Mutations in a minibinder against a Sel1 repeat family protein

Target sequence: MEREQFENSASQDLEQQLLNVLNFVTAPINSDAQLPEDNDPQAALKKGLYYLKEQAYPLAAKWFRMAAMSGNNKAQFYLGLLFVKGQGVPQSPFHAMAWLVLAQSQGMEAADAMIEQLKPHLSTKRIKDAHCYAATLYEQIHQLSFIKS

Starting binder sequence: MTERERKERMLRFQQRMARGFEEQLAAMGPDADEEERIMAELLLSIYRDFIPQPRRELRELAA

This is the structural model for those sequences.
Amino acid sequence: MEREQFENSASQDLEQQLLNVLNFVTAPINSDAQLPEDNDPQAALKKGLYYLKEQAYPLAAKWFRMAAMSGNNKAQFYLGLLFVKGQGVPQSPFHAMAWLVLAQSQGMEAADAMIEQLKPHLSTKRIKDAHCYAATLYEQIHQLSFIKS
Amino acid sequence: MTERERKERMLRFQQRMARGFEEQLAAMGPDADEEERIMAELLLSIYRDFIPQPRRELRELAA
Repeated sequence: MEREQFENSASQDLEQQLLNVLNFVTAPINSDAQLPEDNDPQAALKKGLYYLKEQAYPLAAKWFRMAAMSGNNKAQFYLGLLFVKGQGVPQSPFHAMAWLVLAQSQGMEAADAMIEQLKPHLSTKRIKDAHCYAATLYEQIHQLSFIKS
Repeated sequence: MTERERKERMLRFQQRMARGFEEQLAAMGPDADEEERIMAELLLSIYRDFIPQPRRELRELAA
């Protein structure tokens, strides 16, 4: 598990650092805001909020996505909002709708107004596709829970 | 309802929401929950400049 799988020369690999920034992958080396000791979803949410306050939007989106994929409905809401503004991620009403619908389905009632504001900017087909995407995300998030039992 | 009427209603709603969050932030004291402040600030910024697509479309129509 923590055997040093990549060689020490890989830590100097600029290509890996670039991929980490671009792909919402695990903690990039460039920030001393690597604060949490554990990987729980609440810690990832707090990292996302820290980077959002610092206007480090790609890092904020990365940590919100990590918390969102762990089932945190606030993080799903924040990630949806970032897609609305195109902060840290490309602006996409479609992806925003998917994450907001997912957050709403898991009890984040704050998503209601934003969902209604987005509907006029998506065709009926795109709205249906966004709901399907949200269902796919839901299955991914909760399949690990079923496997663990 | 026409497309113009829909856009006008949407813009009015956005303005009302922005005003609401401005008032919420103004009412928050130094003891207010930081997470609530961050969320209100993000939502305010979104409602002030909501959806560049309508702005682009209105600008393109005016051109």

All structures here, and all judgments of whether a mutation strengthens, weakens or preserves binding, are computed rather than measured.

1. Is the E34D, I46Y variant predicted to bind more strongly than the starting binder? Prediction: No, it appears weaker. In the binder's second helix, E34 forms a salt bridge with target K53, and I46 nestles among target L81, V84, K85 and M114. The variant cannot be placed reliably. Aspartate's shorter reach or tyrosine's bulk could be responsible, and the starting binder remains the parent sequence.

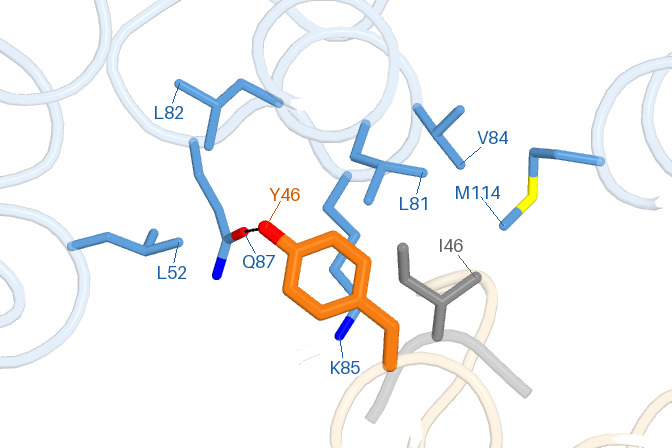
I46Y near target L81, V84, K85 and M114, with the old side chain gray, the new one orange and target residues blue. Here and below, any dashes link polar atoms that lie close in one sampled model; the description keeps to bonds found in a majority of the models.

2. Which way does binding move with I46D and I51Q? Prediction: Downward. The binding geometry becomes uncertain. Aspartate puts a charge where I46 meets largely nonpolar surface, which is probably costly, though glutamine also replaces the isoleucine that touches target H121.

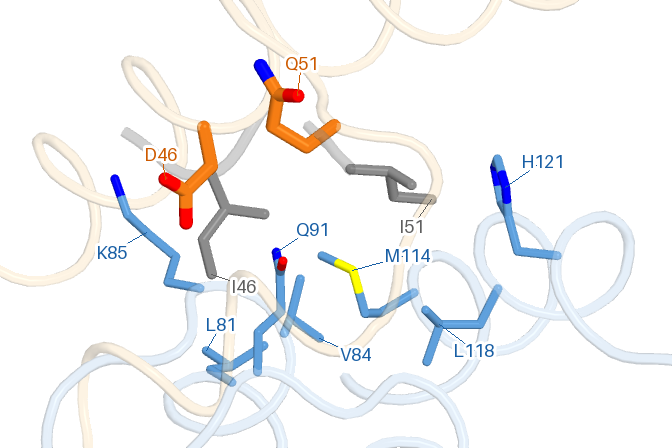
I46D and I51Q laid onto the earlier pose, near target L81, V84, M114 and H121.

3. What is the expected effect of R9E and F13Y? Prediction: Enhanced binding. Both lie in the binder's first helix. Position 9 has no lasting target contact before or after, and Y13 rests against target A113 and Q117 just as phenylalanine does. Binder S45 gains a backbone hydrogen bond to target K85, but the contacts do not show which mutation helps. Both enter the parent sequence.

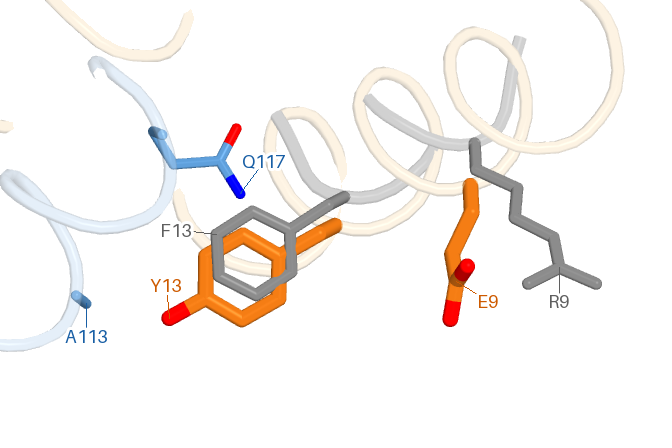
The R9E, F13Y variant, with target A113 and Q117.

4. Is the E35Y, I46Y variant predicted to bind more strongly than the new parent sequence? Prediction: No, it appears much weaker. Binder E35 lies against target L49 and pairs with target K74. Tyrosine removes that charge, while a second ring may crowd the site that I46 fills. No dependable model of the complex emerges to separate these effects.

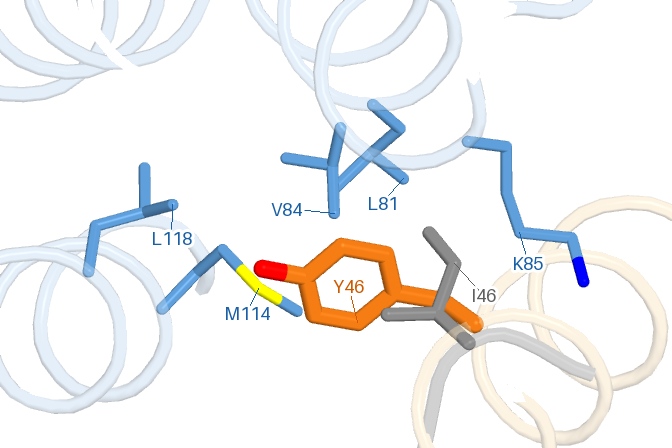
I46Y laid onto the earlier pose, beside target L81, V84, K85 and M114.

5. In which direction do E34Q and E35N shift binding? Prediction: Sharply downward. Neutral amides can form hydrogen bonds but cannot replace the salt bridges to target K53 and K74. Losing both charges together may explain why the binder's position is no longer well defined.

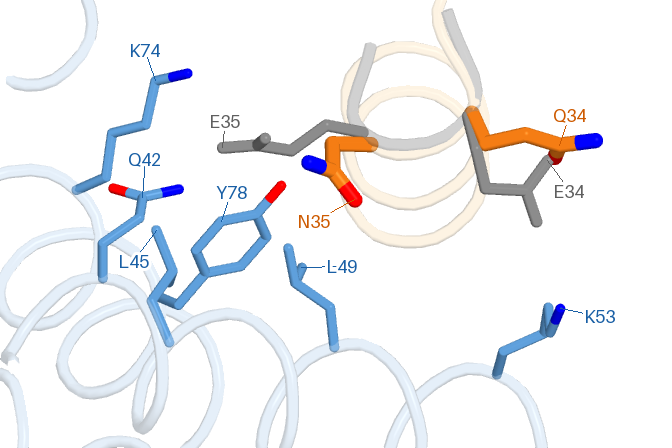
E34Q and E35N laid onto the earlier pose, near target L49, K53 and K74.

6. What should we expect from E35F and Q53N? Prediction: Essentially no effect on binding. F35 keeps the contact with target L49 but loses the bridge to target K74, and binder position 53 gives up a faint contact with target H121. The binder shifts, so that its S45 and D49 form a hydrogen bond and a salt bridge with target K85, and its Y47 meets target Q117. These gains may offset the losses. The parent sequence is unchanged.

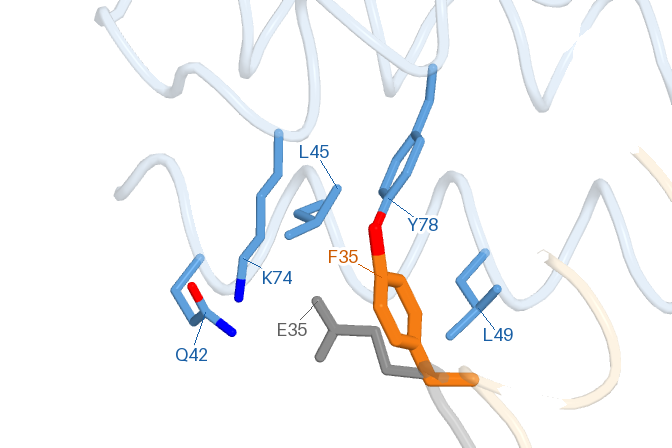
E35F with target L49, K74 and Y78.

7. Is the M39L, I46F variant predicted to bind more tightly? Prediction: No, it appears far weaker. Binder M39 lies along target F77 and Y78, and the variant has no trustworthy placement. Both mutations stay hydrophobic, so shape is the likelier problem: a branched leucine at 39, a broad ring at 46, or both.

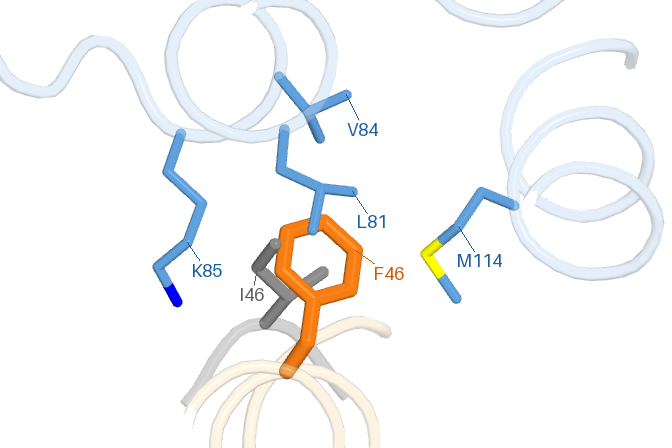
I46F among target L81, V84, K85 and M114.

8. Where does binding go with Y13A and L43M? Prediction: Downward. Alanine loses target A113 and only grazes target Q117. M43 keeps leucine's contacts with target F77 and L81 and adds target M114. Elsewhere, binder F50 gains target V84 and the S45 hydrogen bond to target K85 changes form, while binder I38 loses target L49. Removing the ring at 13 plausibly outweighs the gains, but it is not tested alone.

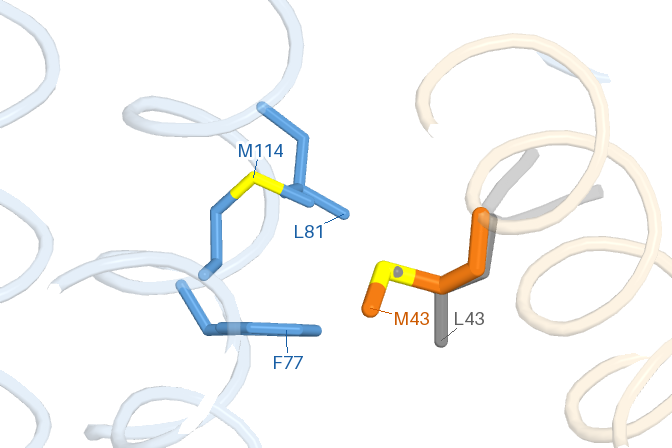
L43M with target F77, L81 and M114.

9. What is the expected effect of L42Y, P52A and P54I? Prediction: Greatly enhanced binding. Binder L42 touches target L81, whereas Y42 also reaches target L52, L82, K85 and Q87, and hydrogen bonds to Q87 in a loop. A ring with a polar tip seems well suited to this hydrophobic patch with a polar rim. Binder D49 gains a salt bridge to target K85, though some contacts elsewhere lapse. Positions 52 and 54 stay clear of the target, but replacing prolines may steady the helix, so credit cannot go to Y42 alone. All three join the parent sequence.

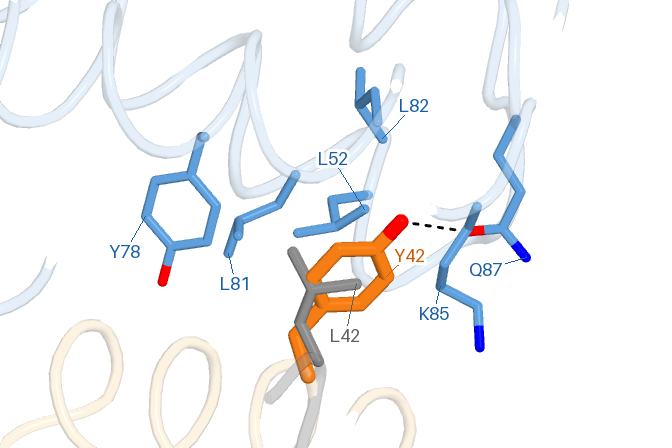
L42Y with target L52, L81, L82, K85 and Q87.

10. Is the E35K, F50Y variant predicted to improve on this parent sequence? Prediction: No, it appears to bind much more weakly. The model cannot settle on a complex. Lysine at 35 would likely repel target K74, and a hydroxyl may be unwelcome where binder F50 sits against target V84, M114 and Q117.

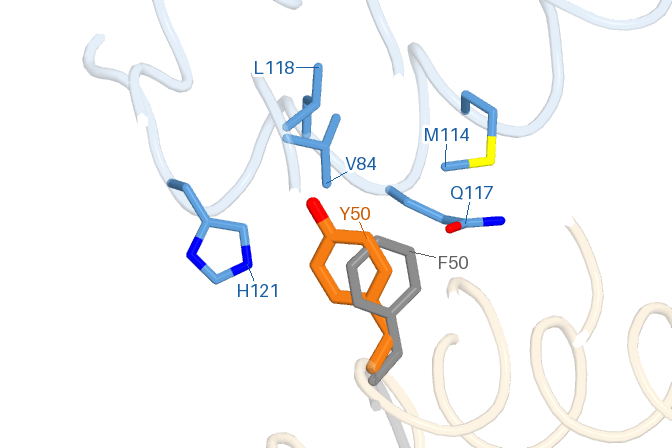
F50Y beside target V84, M114 and Q117.

11. Which way does binding move with Q14Y and E34R? Prediction: Steeply downward. Y14 preserves glutamine's hydrogen bond to target Q117 and also leans against it. R34 loses the salt bridge to target K53 and finds no other partner, and binder Y42 packs less closely with target Q87. Charge reversal near a lysine is the likelier cause.

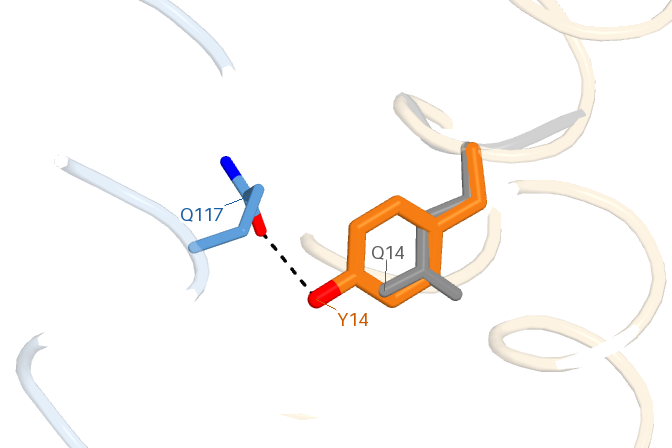
Q14Y with target Q117, the old binder laid onto the new pose.

12. What effect are E35K and Y42F expected to have? Prediction: Greatly diminished binding. A positive charge again replaces the partner of target K74, and phenylalanine lacks the hydroxyl that can bond to target Q87. With the docking uncertain and E35K present, the hydroxyl's own value remains unknown.

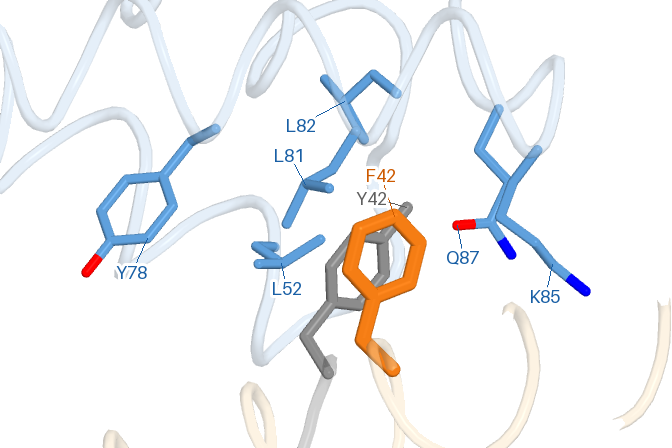
Y42F among target L52, L81, L82, K85 and Q87.

13. Is the M17Q, E34D variant predicted to bind more strongly? Prediction: No, it appears comparable. Glutamine at 17 drops a marginal contact with target A113. D34 only brushes target K53, yet its retained negative charge may be enough. This tolerance suggests that I46Y was the greater problem in the first variant. Neither mutation is kept.

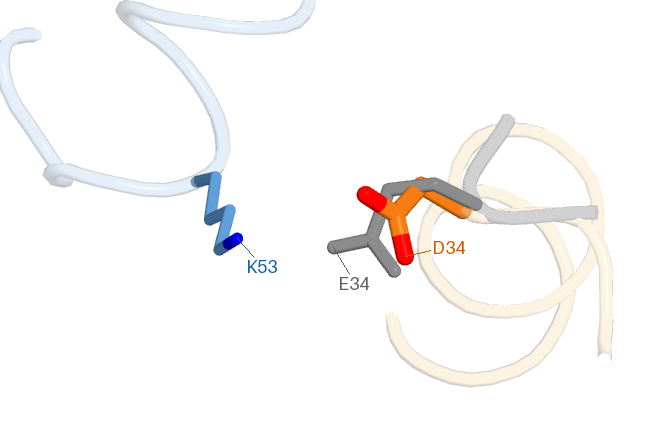
E34D with target K53.

14. How does binding move with Y13L, E35V and F50W? Prediction: Far downward. Leucine hardly reaches target Q117, which Y13 touches well. V35 keeps target L49 but loses the bridge to target K74. W50 retains phenylalanine's partners without adding any, and binder M39 parts from target M108. Several losses probably add up.

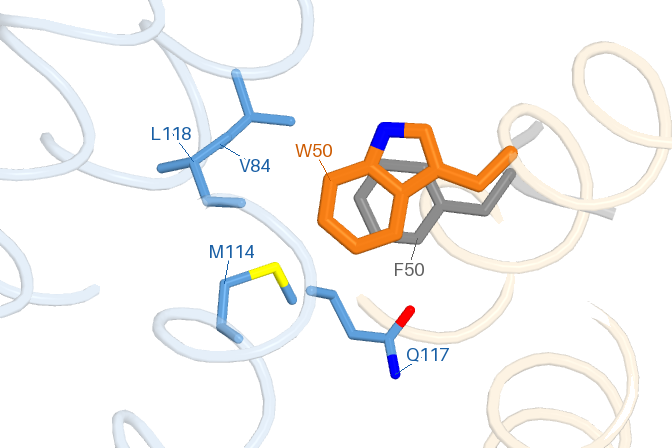
F50W with target V84, M114 and Q117.

15. What is the expected effect of L43V and S45N? Prediction: Greatly diminished binding. Valine loses leucine's contact with target F77 and only skims target L81 and M114. N45, like serine, is marginal at target K85. Binder I46 gains target V84, but binder M39 loses target F77 and M108. Valine's branching close to the backbone suits helices poorly and may disturb this neighboring packing.

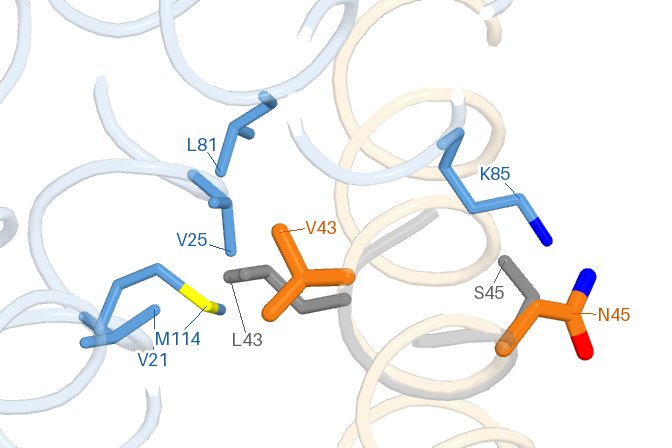
L43V and S45N near target L81, K85 and M114, the old binder laid onto the new pose.

16. Is the E35K, Y42A variant predicted to bind more strongly? Prediction: No, it appears far weaker. No reliable arrangement is found. Alanine is too small to span the patch that Y42 covers, from target L52 to Q87, but the charge reversal opposite target K74 could also account for the result.

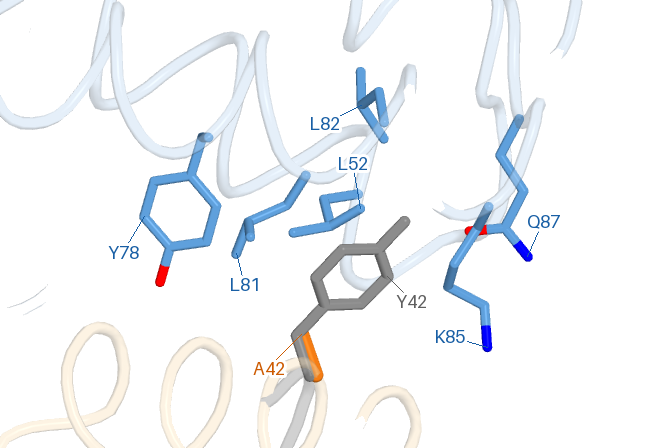
Y42A laid onto the earlier pose, near target L52, L81, L82, K85 and Q87.

17. Which direction does binding take with E35R and L43V? Prediction: Sharply downward. The binder's placement is unresolved. Arginine, like lysine, probably repels target K74, while valine shortens the side chain that meets target F77 and L81.

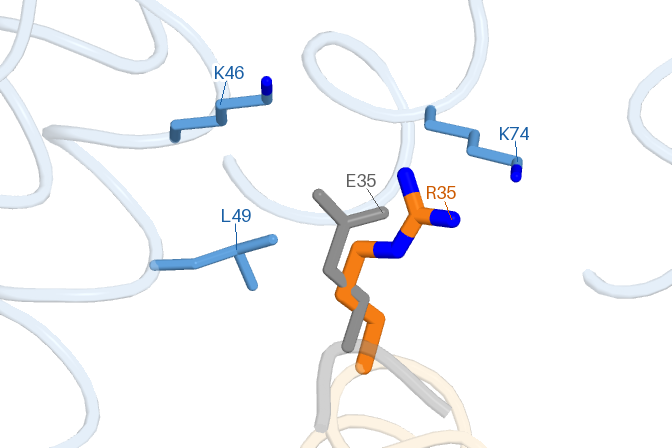
E35R near target K46, L49 and K74.

18. What effect is expected from M39F and L43N? Prediction: Enhanced binding. F39 keeps target F77 and M108 and adds A110, giving up methionine's packing and backbone hydrogen bond with target Y78. N43 still touches target F77 but leaves L81. Binder Y13 regains target A113 and binder Y42 meets target Y78, while packing loosens at target Q87 and between binder Y47 and target Q117. The ring at 39 may fill its nonpolar site well enough to permit a smaller, polar neighbor, though neither mutation is isolated. Both are kept.

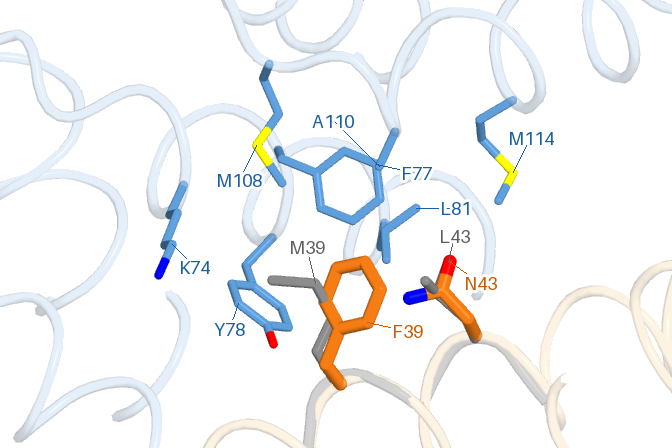
M39F and L43N with target F77, Y78, L81, M108 and A110.

The best design carries R9E, F13Y, M39F, L42Y, L43N, P52A and P54I. It has a confidently modelled interface and is predicted to bind far better than the starting binder.

Final binder sequence: MTERERKEEMLRYQQRMARGFEEQLAAMGPDADEEERIFAEYNLSIYRDFIAQIRRELRELAA

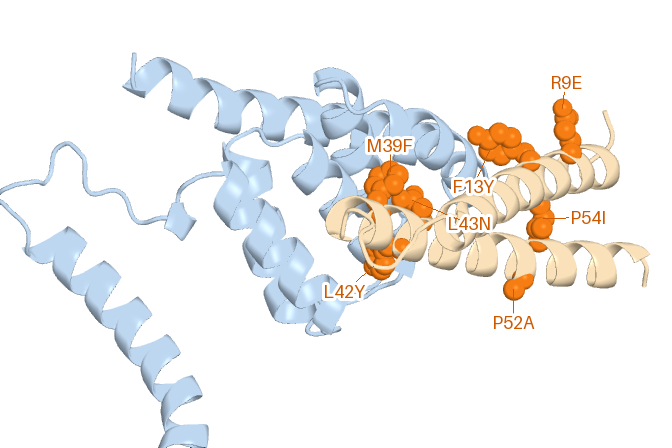
The whole final complex, with the target pale blue, the binder pale orange and side chains that differ from the start as orange spheres.

The predictions favor a binder whose second helix covers the target's hydrophobic surface and offers acidic side chains to the surrounding lysines. Because mutations came in groups, preferences at single positions are inferences. The favored core has F39 against target F77, M108 and A110; Y42 across target L52, Y78, L81, L82 and K85, with a hydrogen bond to Q87; I46 against target L81, K85 and M114; and F50 against target V84, M114 and Q117. Around it, binder E34, E35 and D49 pair with target K53, K74 and K85, respectively. On the first helix, Y13 and Q14 hold target Q117.

The predictions disfavor positive charges at binder positions 34 and 35, neutralizing both together, a ring or an acid at 46, enlarging F50, valine at 43, and losing the ring at 13. There appears to be more latitude for aspartate at 34, for phenylalanine at 35 when other contacts compensate, and for asparagine at 43 alongside F39.